# Editing a minibinder against nitrilotriacetate monooxygenase component B

A loop proline, its rigid ring offering a nonpolar surface for side chains to rest on, was the landmark of this site on nitrilotriacetate monooxygenase component B from Comamonadaceae. The binder facing it was a helical miniprotein of 81 residues. All structures and binding effects here were computed rather than measured, and may be mistaken.

Target sequence: MEPGFDARDLRKAFGRFATGVTVVTTLLPDGQRIGVTANSFTSVSISPPLISWNYRREALGLAAFLQAPHFAVHVLGQHQLHLSPQFASPVADRFVGVELETGFGGVPLIKDCAATFECCQWSTVDAGDHVILLGQVLRYMHSDAPPLVFHAGGYLQWPQAQCA

Starting binder: QNLFDDFEDEADAEFFIQALKAYAERAPDLSPSKRKRYLEIADEFEEFFESNDAEDYSFEELEKFADAFLKVVRDEDDDEQ

In silico complex, binder last:
Amino acid sequence: MEPGFDARDLRKAFGRFATGVTVVTTLLPDGQRIGVTANSFTSVSISPPLISWNYRREALGLAAFLQAPHFAVHVLGQHQLHLSPQFASPVADRFVGVELETGFGGVPLIKDCAATFECCQWSTVDAGDHVILLGQVLRYMHSDAPPLVFHAGGYLQWPQAQCA
Amino acid sequence: QNLFDDFEDEADAEFFIQALKAYAERAPDLSPSKRKRYLEIADEFEEFFESNDAEDYSFEELEKFADAFLKVVRDEDDDEQ
Repeated sequence: MEPGFDARDLRKAFGRFATGVTVVTTLLPDGQRIGVTANSFTSVSISPPLISWNYRREALGLAAFLQAPHFAVHVLGQHQLHLSPQFASPVADRFVGVELETGFGGVPLIKDCAATFECCQWSTVDAGDHVILLGQVLRYMHSDAPPLVFHAGGYLQWPQAQCA
Repeated sequence: QNLFDDFEDEADAEFFIQALKAYAERAPDLSPSKRKRYLEIADEFEEFFESNDAEDYSFEELEKFADAFLKVVRDEDDDEQ
């Protein structure tokens, strides 16, 4: 019944689906800022306005996102390519050099993104080795910034975006 | 501690290495020296995870990679002053 697939090869197959890149942020009650790069963002509903993203069930960051009443999803522009590895990195302070604003619930917001969705928890769904986190959008913004696109382990860059 | 806890899965290491290599290779606004340093860090980090049993490496070794990465982010050289 269980197929016994090679997990690394399955991840490569998943990676054939091109995605945007997001950074999801939150603030713990003790003031600690948490941020993580993710590419599992999906719009879910207009009424009510819902989005979802997936997080590994075993990751320590899950407890932070479940504990905090608010979080923010930042759709990165291609000019923010450097943030993708930074918020995936093993550093203690992933926010180094990042220009921030204060969002709903004190959540750190990354400026100049292609879109930002400030959310409260709506629901969670256990999904194997991940949890699907649904957020209700409380406030949002978007811009014409060319988005950062991730595909098959690489990023797409538009030469025209570099003319600026 | 937080570094190890956030980075124990082979998939987490693979994603960071992949993302950093792709960024360093493709970013148009990256100086040649910064590009070189990011690629070196990614290669060293990859070797670290491929050649280790996880028990043999200390928090200090992971902290060295984190510090090297942060120095490049801040536009500092990897070397001492």

That proline, target P90, lay in a stretch from P85 to V91 that met the binder's N-terminal loop and its first and third helices. Acidic binder residues also paired with target R8, R11 and R56. Each candidate was made from the template, meaning the best design so far, and compared with it.

## D5E + F69S

Binder D5, in the N-terminal loop, only grazed target L60, while F69 in helix 3 lay against target Q86, S89 and V91. Predicted affinity decreased, and neither edit was kept. The candidate could not be placed reliably on the target. Losing the aromatic ring was the likelier cause, though the two edits were not separated.

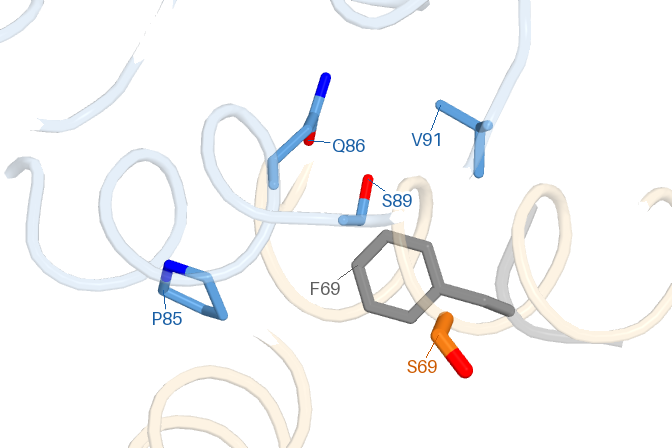
F69S laid onto the earlier pose near target P85, Q86, S89 and V91, with the old side chain gray, the new one orange and target residues blue. The close-ups each come from a single predicted structure, whose polar contacts are dashed; the description keeps to bonds found in a majority of the models.

## N2H + L3K

In the binder's loop, N2 had no lasting partner and L3 rested on target P90 and V91. Predicted affinity was essentially unchanged, so the template stayed. H2 remained unengaged and K3 merely brushed target L60, suggesting that the leucine's nonpolar contact was dispensable.

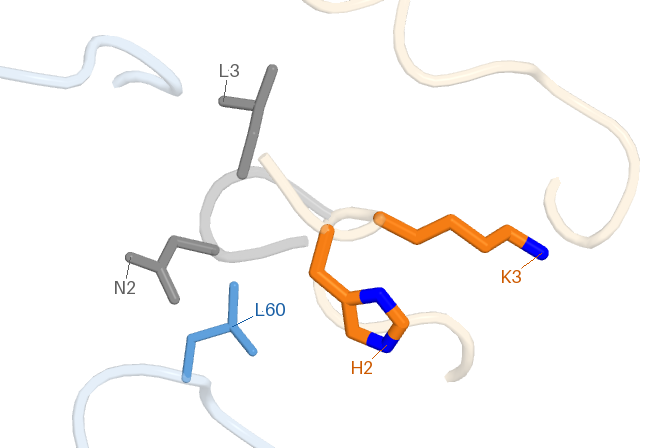
L3K and N2H with target L60, the old binder laid onto the new pose.

## L3T + F7E

These edits replaced binder L3 and F7, both touching target P90 and the leucine also reaching V91. The modelled interface neither improved nor deteriorated, and the pair was set aside. The pose shifted, with neither T3 nor E7 holding a steady contact. That rearrangement may have compensated for the lost packing.

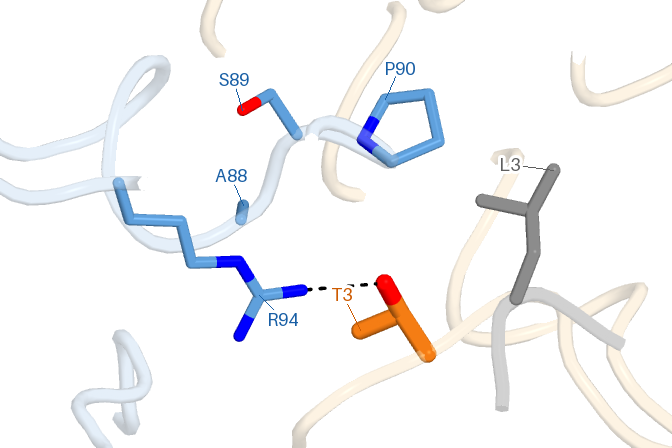
L3T near target A88, S89, P90 and R94, the old binder laid onto the new pose.

## D6S + A27S

Binder D6, in the loop, lightly touched target R56, L60 and G61, and A27 in helix 1 just reached target L81. Predicted affinity increased, making this candidate the template. Neither serine engaged the target consistently, so the contacts did not explain the gain or show which edit supplied it.

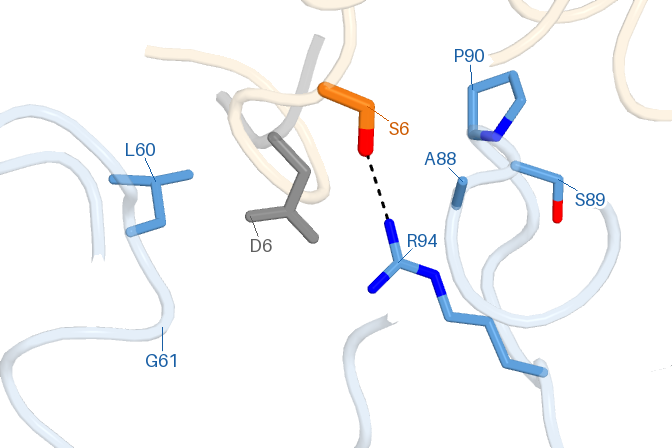
D6S with target L60, G61, A88, S89, P90 and R94.

## F7D + A66M

Binder F7 leaned on target P90, and A66 in helix 3 sat against both P90 and V91. Predicted affinity was far lower, and the edits were dropped. No dependable pose emerged. Since an acidic residue at position 7 had been tolerated earlier, the stronger suspect was methionine crowding a space suited to alanine, although aspartate need not behave like glutamate.

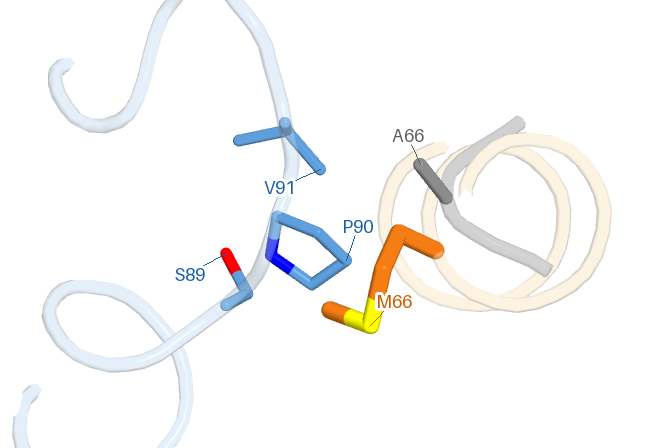
A66M laid onto the earlier pose beside target S89, P90 and V91.

## F4Y + S6A

Within the binder's loop, F4 lay against target R94, whereas S6 had no regular contact. Together these edits were expected to hurt, and the template was retained. The binding pose became uncertain. Adding one hydroxyl and removing another might have changed the loop's preferred shape, but there were no reliable contacts to check this against.

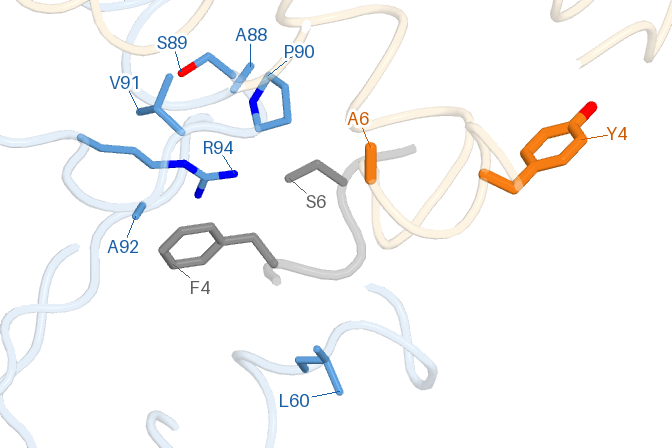
F4Y and S6A laid onto the earlier pose, with target residues including L60, P90 and R94.

## L62Q + L70G

Both leucines belonged to binder helix 3, with L62 covering target P90 and L70 covering target V91 and V96. The modelled interface deteriorated, so both were left as leucine. The candidate had no well-defined placement. The pair removed nonpolar surface, and glycine may also have loosened the helix.

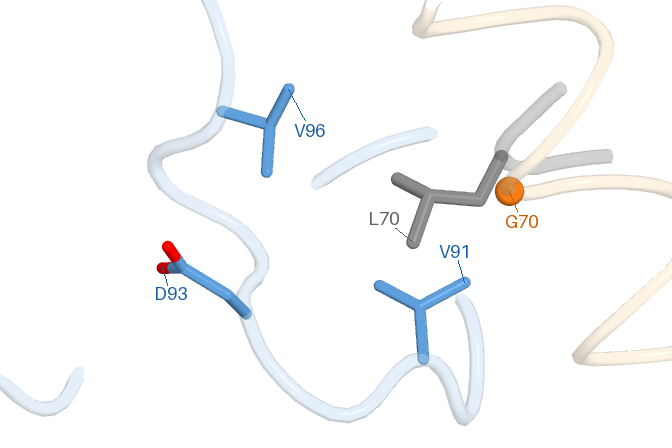
L70G with target V91, D93 and V96.

## D9A

Binder D9, in the loop, formed a salt bridge with target R56. Removing its charge left predicted affinity about level, and the edit was not adopted. A9 only skimmed the arginine, while binder F4 gained contact with target P90. Either the bridge contributed little, as is common for solvent-exposed ion pairs, or the new packing offset its loss.

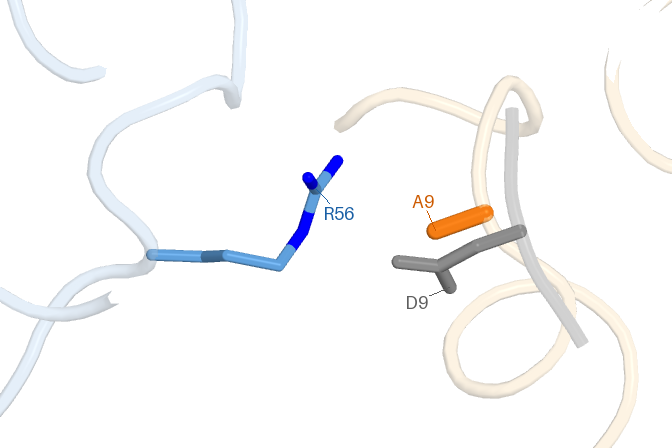
D9A beside target R56.

## Q1M + R74N

Q1, at the binder's N terminus, grazed target L60, and R74 in helix 3 rested on target V96. Predicted affinity was lower, leaving the template in place. The complex could not be modelled with confidence. Asparagine lacks arginine's long aliphatic stem, which may have mattered against a valine, but Q1M could not be excluded.

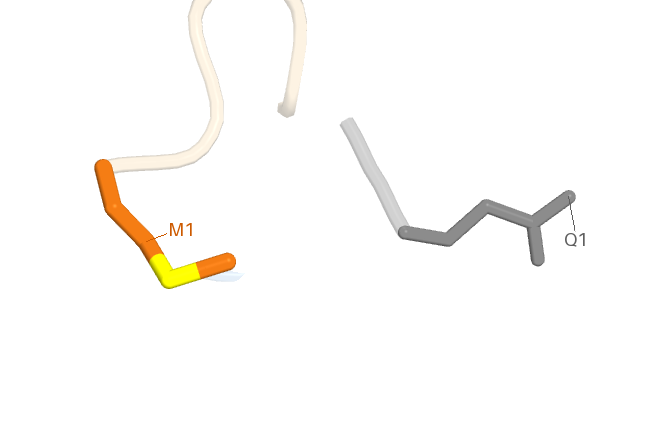
Q1M laid onto the earlier pose, with no target residue near enough to draw.

## A19G

Binder A19 in helix 1 pressed its methyl group against target P85 and Y155. With glycine there, predicted affinity increased greatly, and this candidate became the template.

G19 made only light contact with target L81, P85 and Y155, but other positions changed too. Binder E14 gained packing against target F150 and G153, as did binder L3 against target P90. Binder F15 lost its packing with target A88, and binder Y23 with target L81 and P85. Glycine usually costs helix stability, so removing the methyl probably let the helix settle into a position that more than repaid that cost.

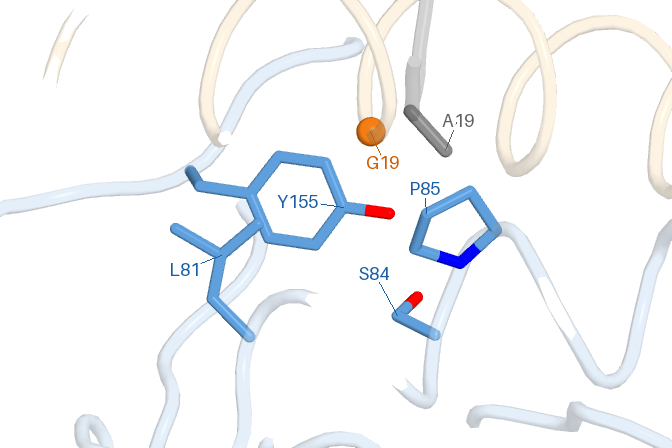
A19G with target L81, S84, P85 and Y155.

## F7Y + D12S

Binder F7 now lay along target A88, S89 and P90, while D12 in helix 1 just met target A88. The modelled interface improved, and both edits were carried forward.

Y7 kept the packing on target S89 and P90 and added a hydrogen bond to the backbone of A88, which S12 still touched only faintly. Packing between binder L3 and target P90 was lost, as was that between binder E14 and target G153. A retained ring with an added polar anchor was a plausible explanation, though removing the charge at position 12 could also have contributed.

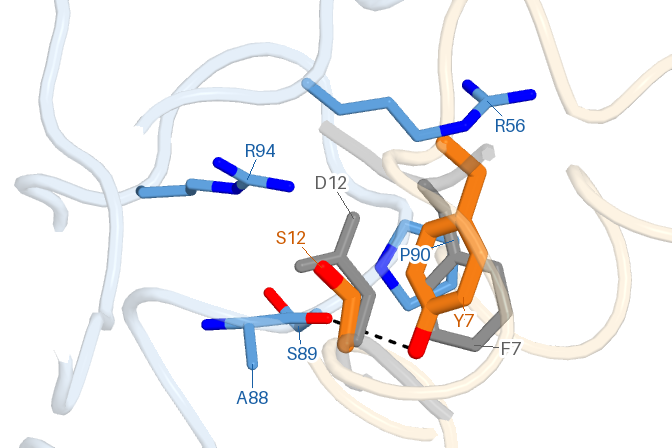
F7Y and D12S with target R56, A88, S89, P90 and R94.

## R26Q + V73L

Binder R26 in helix 1 lay against target Y155 and hydrogen-bonded to its backbone, while V73 in helix 3 scarcely reached target Q86 and V96. Predicted affinity held steady, and the template did not change. Q26 made only glancing contacts with target L81, Y155 and Q157, whereas the longer L73 settled against target Q86 and V96. A loss and a gain might have cancelled, or both might have been minor.

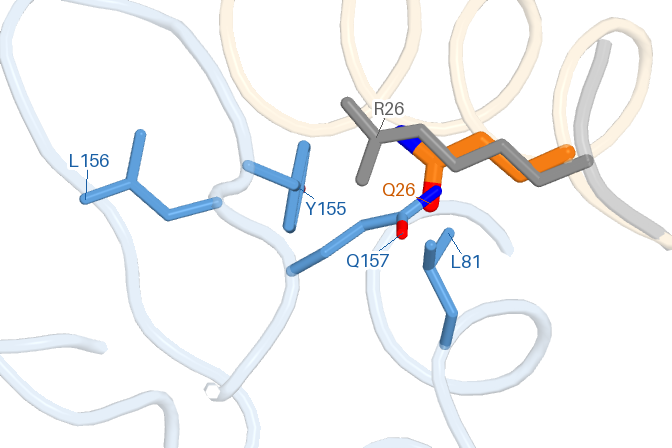
R26Q with target L81, Y155, L156 and Q157.

## V73L

Here binder V73, on the fringe of target Q86 and V96, was edited alone. Predicted affinity again stayed about the same, and valine was kept. L73 made the closer contacts seen before, while binder R26 lost its packing against target Y155. The extra bulk apparently brought no net benefit, which suggested that R26Q had also cost little.

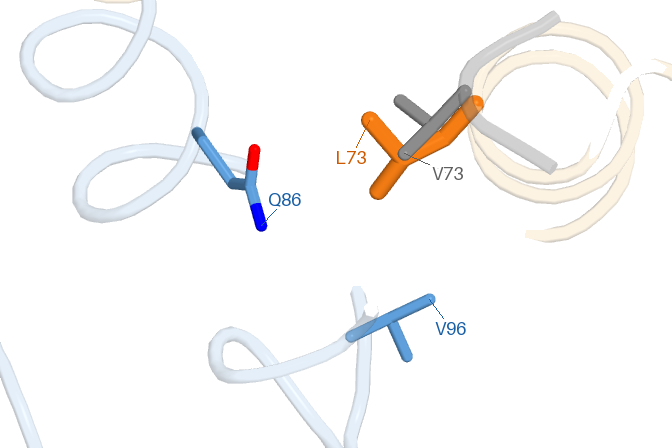
V73L beside target Q86 and V96.

## F15M

The ring of binder F15 in helix 1 nestled against target T37, A38, N39 and F150, and its backbone hydrogen-bonded to target Y155. Methionine was expected to hurt and was not taken forward.

M15 kept the hydrogen bond and touched target V21, T37 and F150, but no longer A38 or N39. Binder E14 moved from target F150 to G153, and binder Q18 gained packing on target Y155 as R26 lost it. A flexible thioether probably filled this patch less well than a broad, rigid ring.

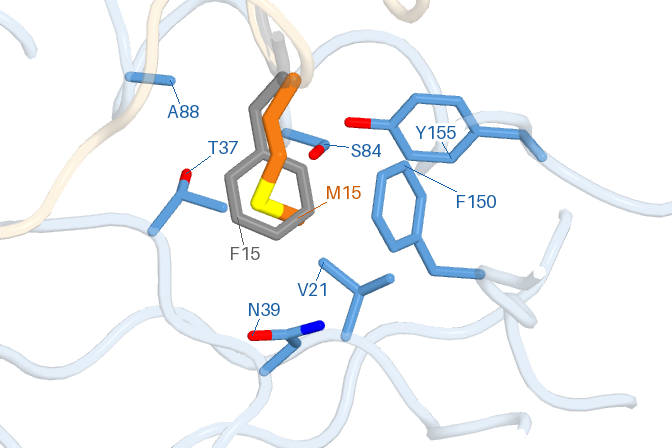
F15M with target residues including V21, T37, N39, F150 and Y155.

## L62F + R74Q

In binder helix 3, L62 by now only brushed target P90, and R74 still rested on target V96. Predicted affinity decreased, so the candidate was discarded. F62 and Q74 made much the same contacts as their predecessors, although binder Y7 lost its packing with target S89. The local contacts offered little explanation, and the effect may have been indirect.

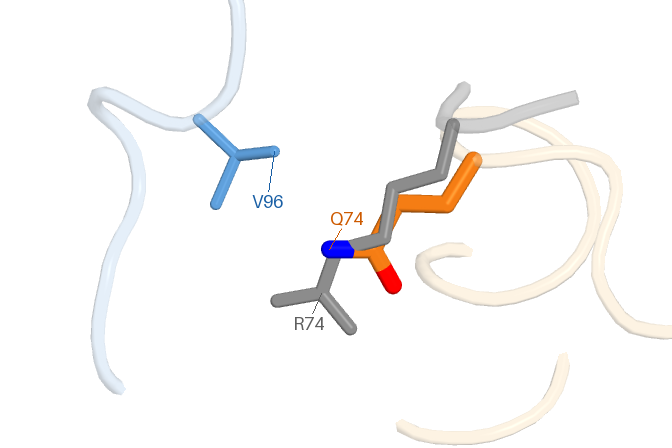
R74Q beside target V96.

## The design with D6S + F7Y + D12S + A19G + A27S

The best design overall carried these five edits. Its predicted affinity was far higher than that of the starting binder, and its interface was modelled with confidence.

Final binder: QNLFDSYEDEASAEFFIQGLKAYAERSPDLSPSKRKRYLEIADEFEEFFESNDAEDYSFEELEKFADAFLKVVRDEDDDEQ

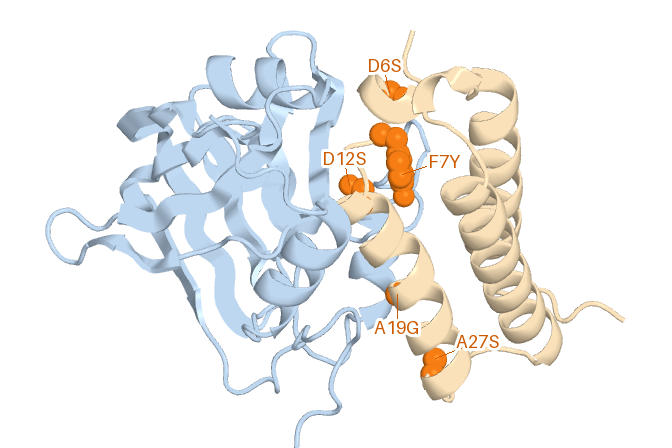
The whole final complex, with the target pale blue, the binder pale orange and side chains that differ from the start as orange spheres.

## What the target asked of a binder

The predictions favored aromatic side chains at the heart of the interface. Binder F15 suited the patch around target T37 and F150 better than methionine did. Binder F16, never edited, covered target P85 and A88 through P90, while Y7 combined packing on P90 with a hydrogen bond to the target backbone. Where helix 1 passed target P85 and Y155, glycine was strongly favored over alanine at binder position 19.

In helix 3, the predictions favored keeping a small A66 against target P90 and V91, with F69, L70 and the long R74 covering the surface from target Q86 to V96. Enlarging position 66, shortening the other three or replacing L62 looked best avoided, although that evidence came entirely from paired edits.

Polar contacts completed the final model, with binder E8 and E10 pairing with target R94 and R11, respectively. Those two were untested, but binder D9 and R26 could be replaced at little predicted cost. Overall, the predictions favored well-seated rings and room for helix 1 to settle, and gave no reward for simply adding bulk at the edge.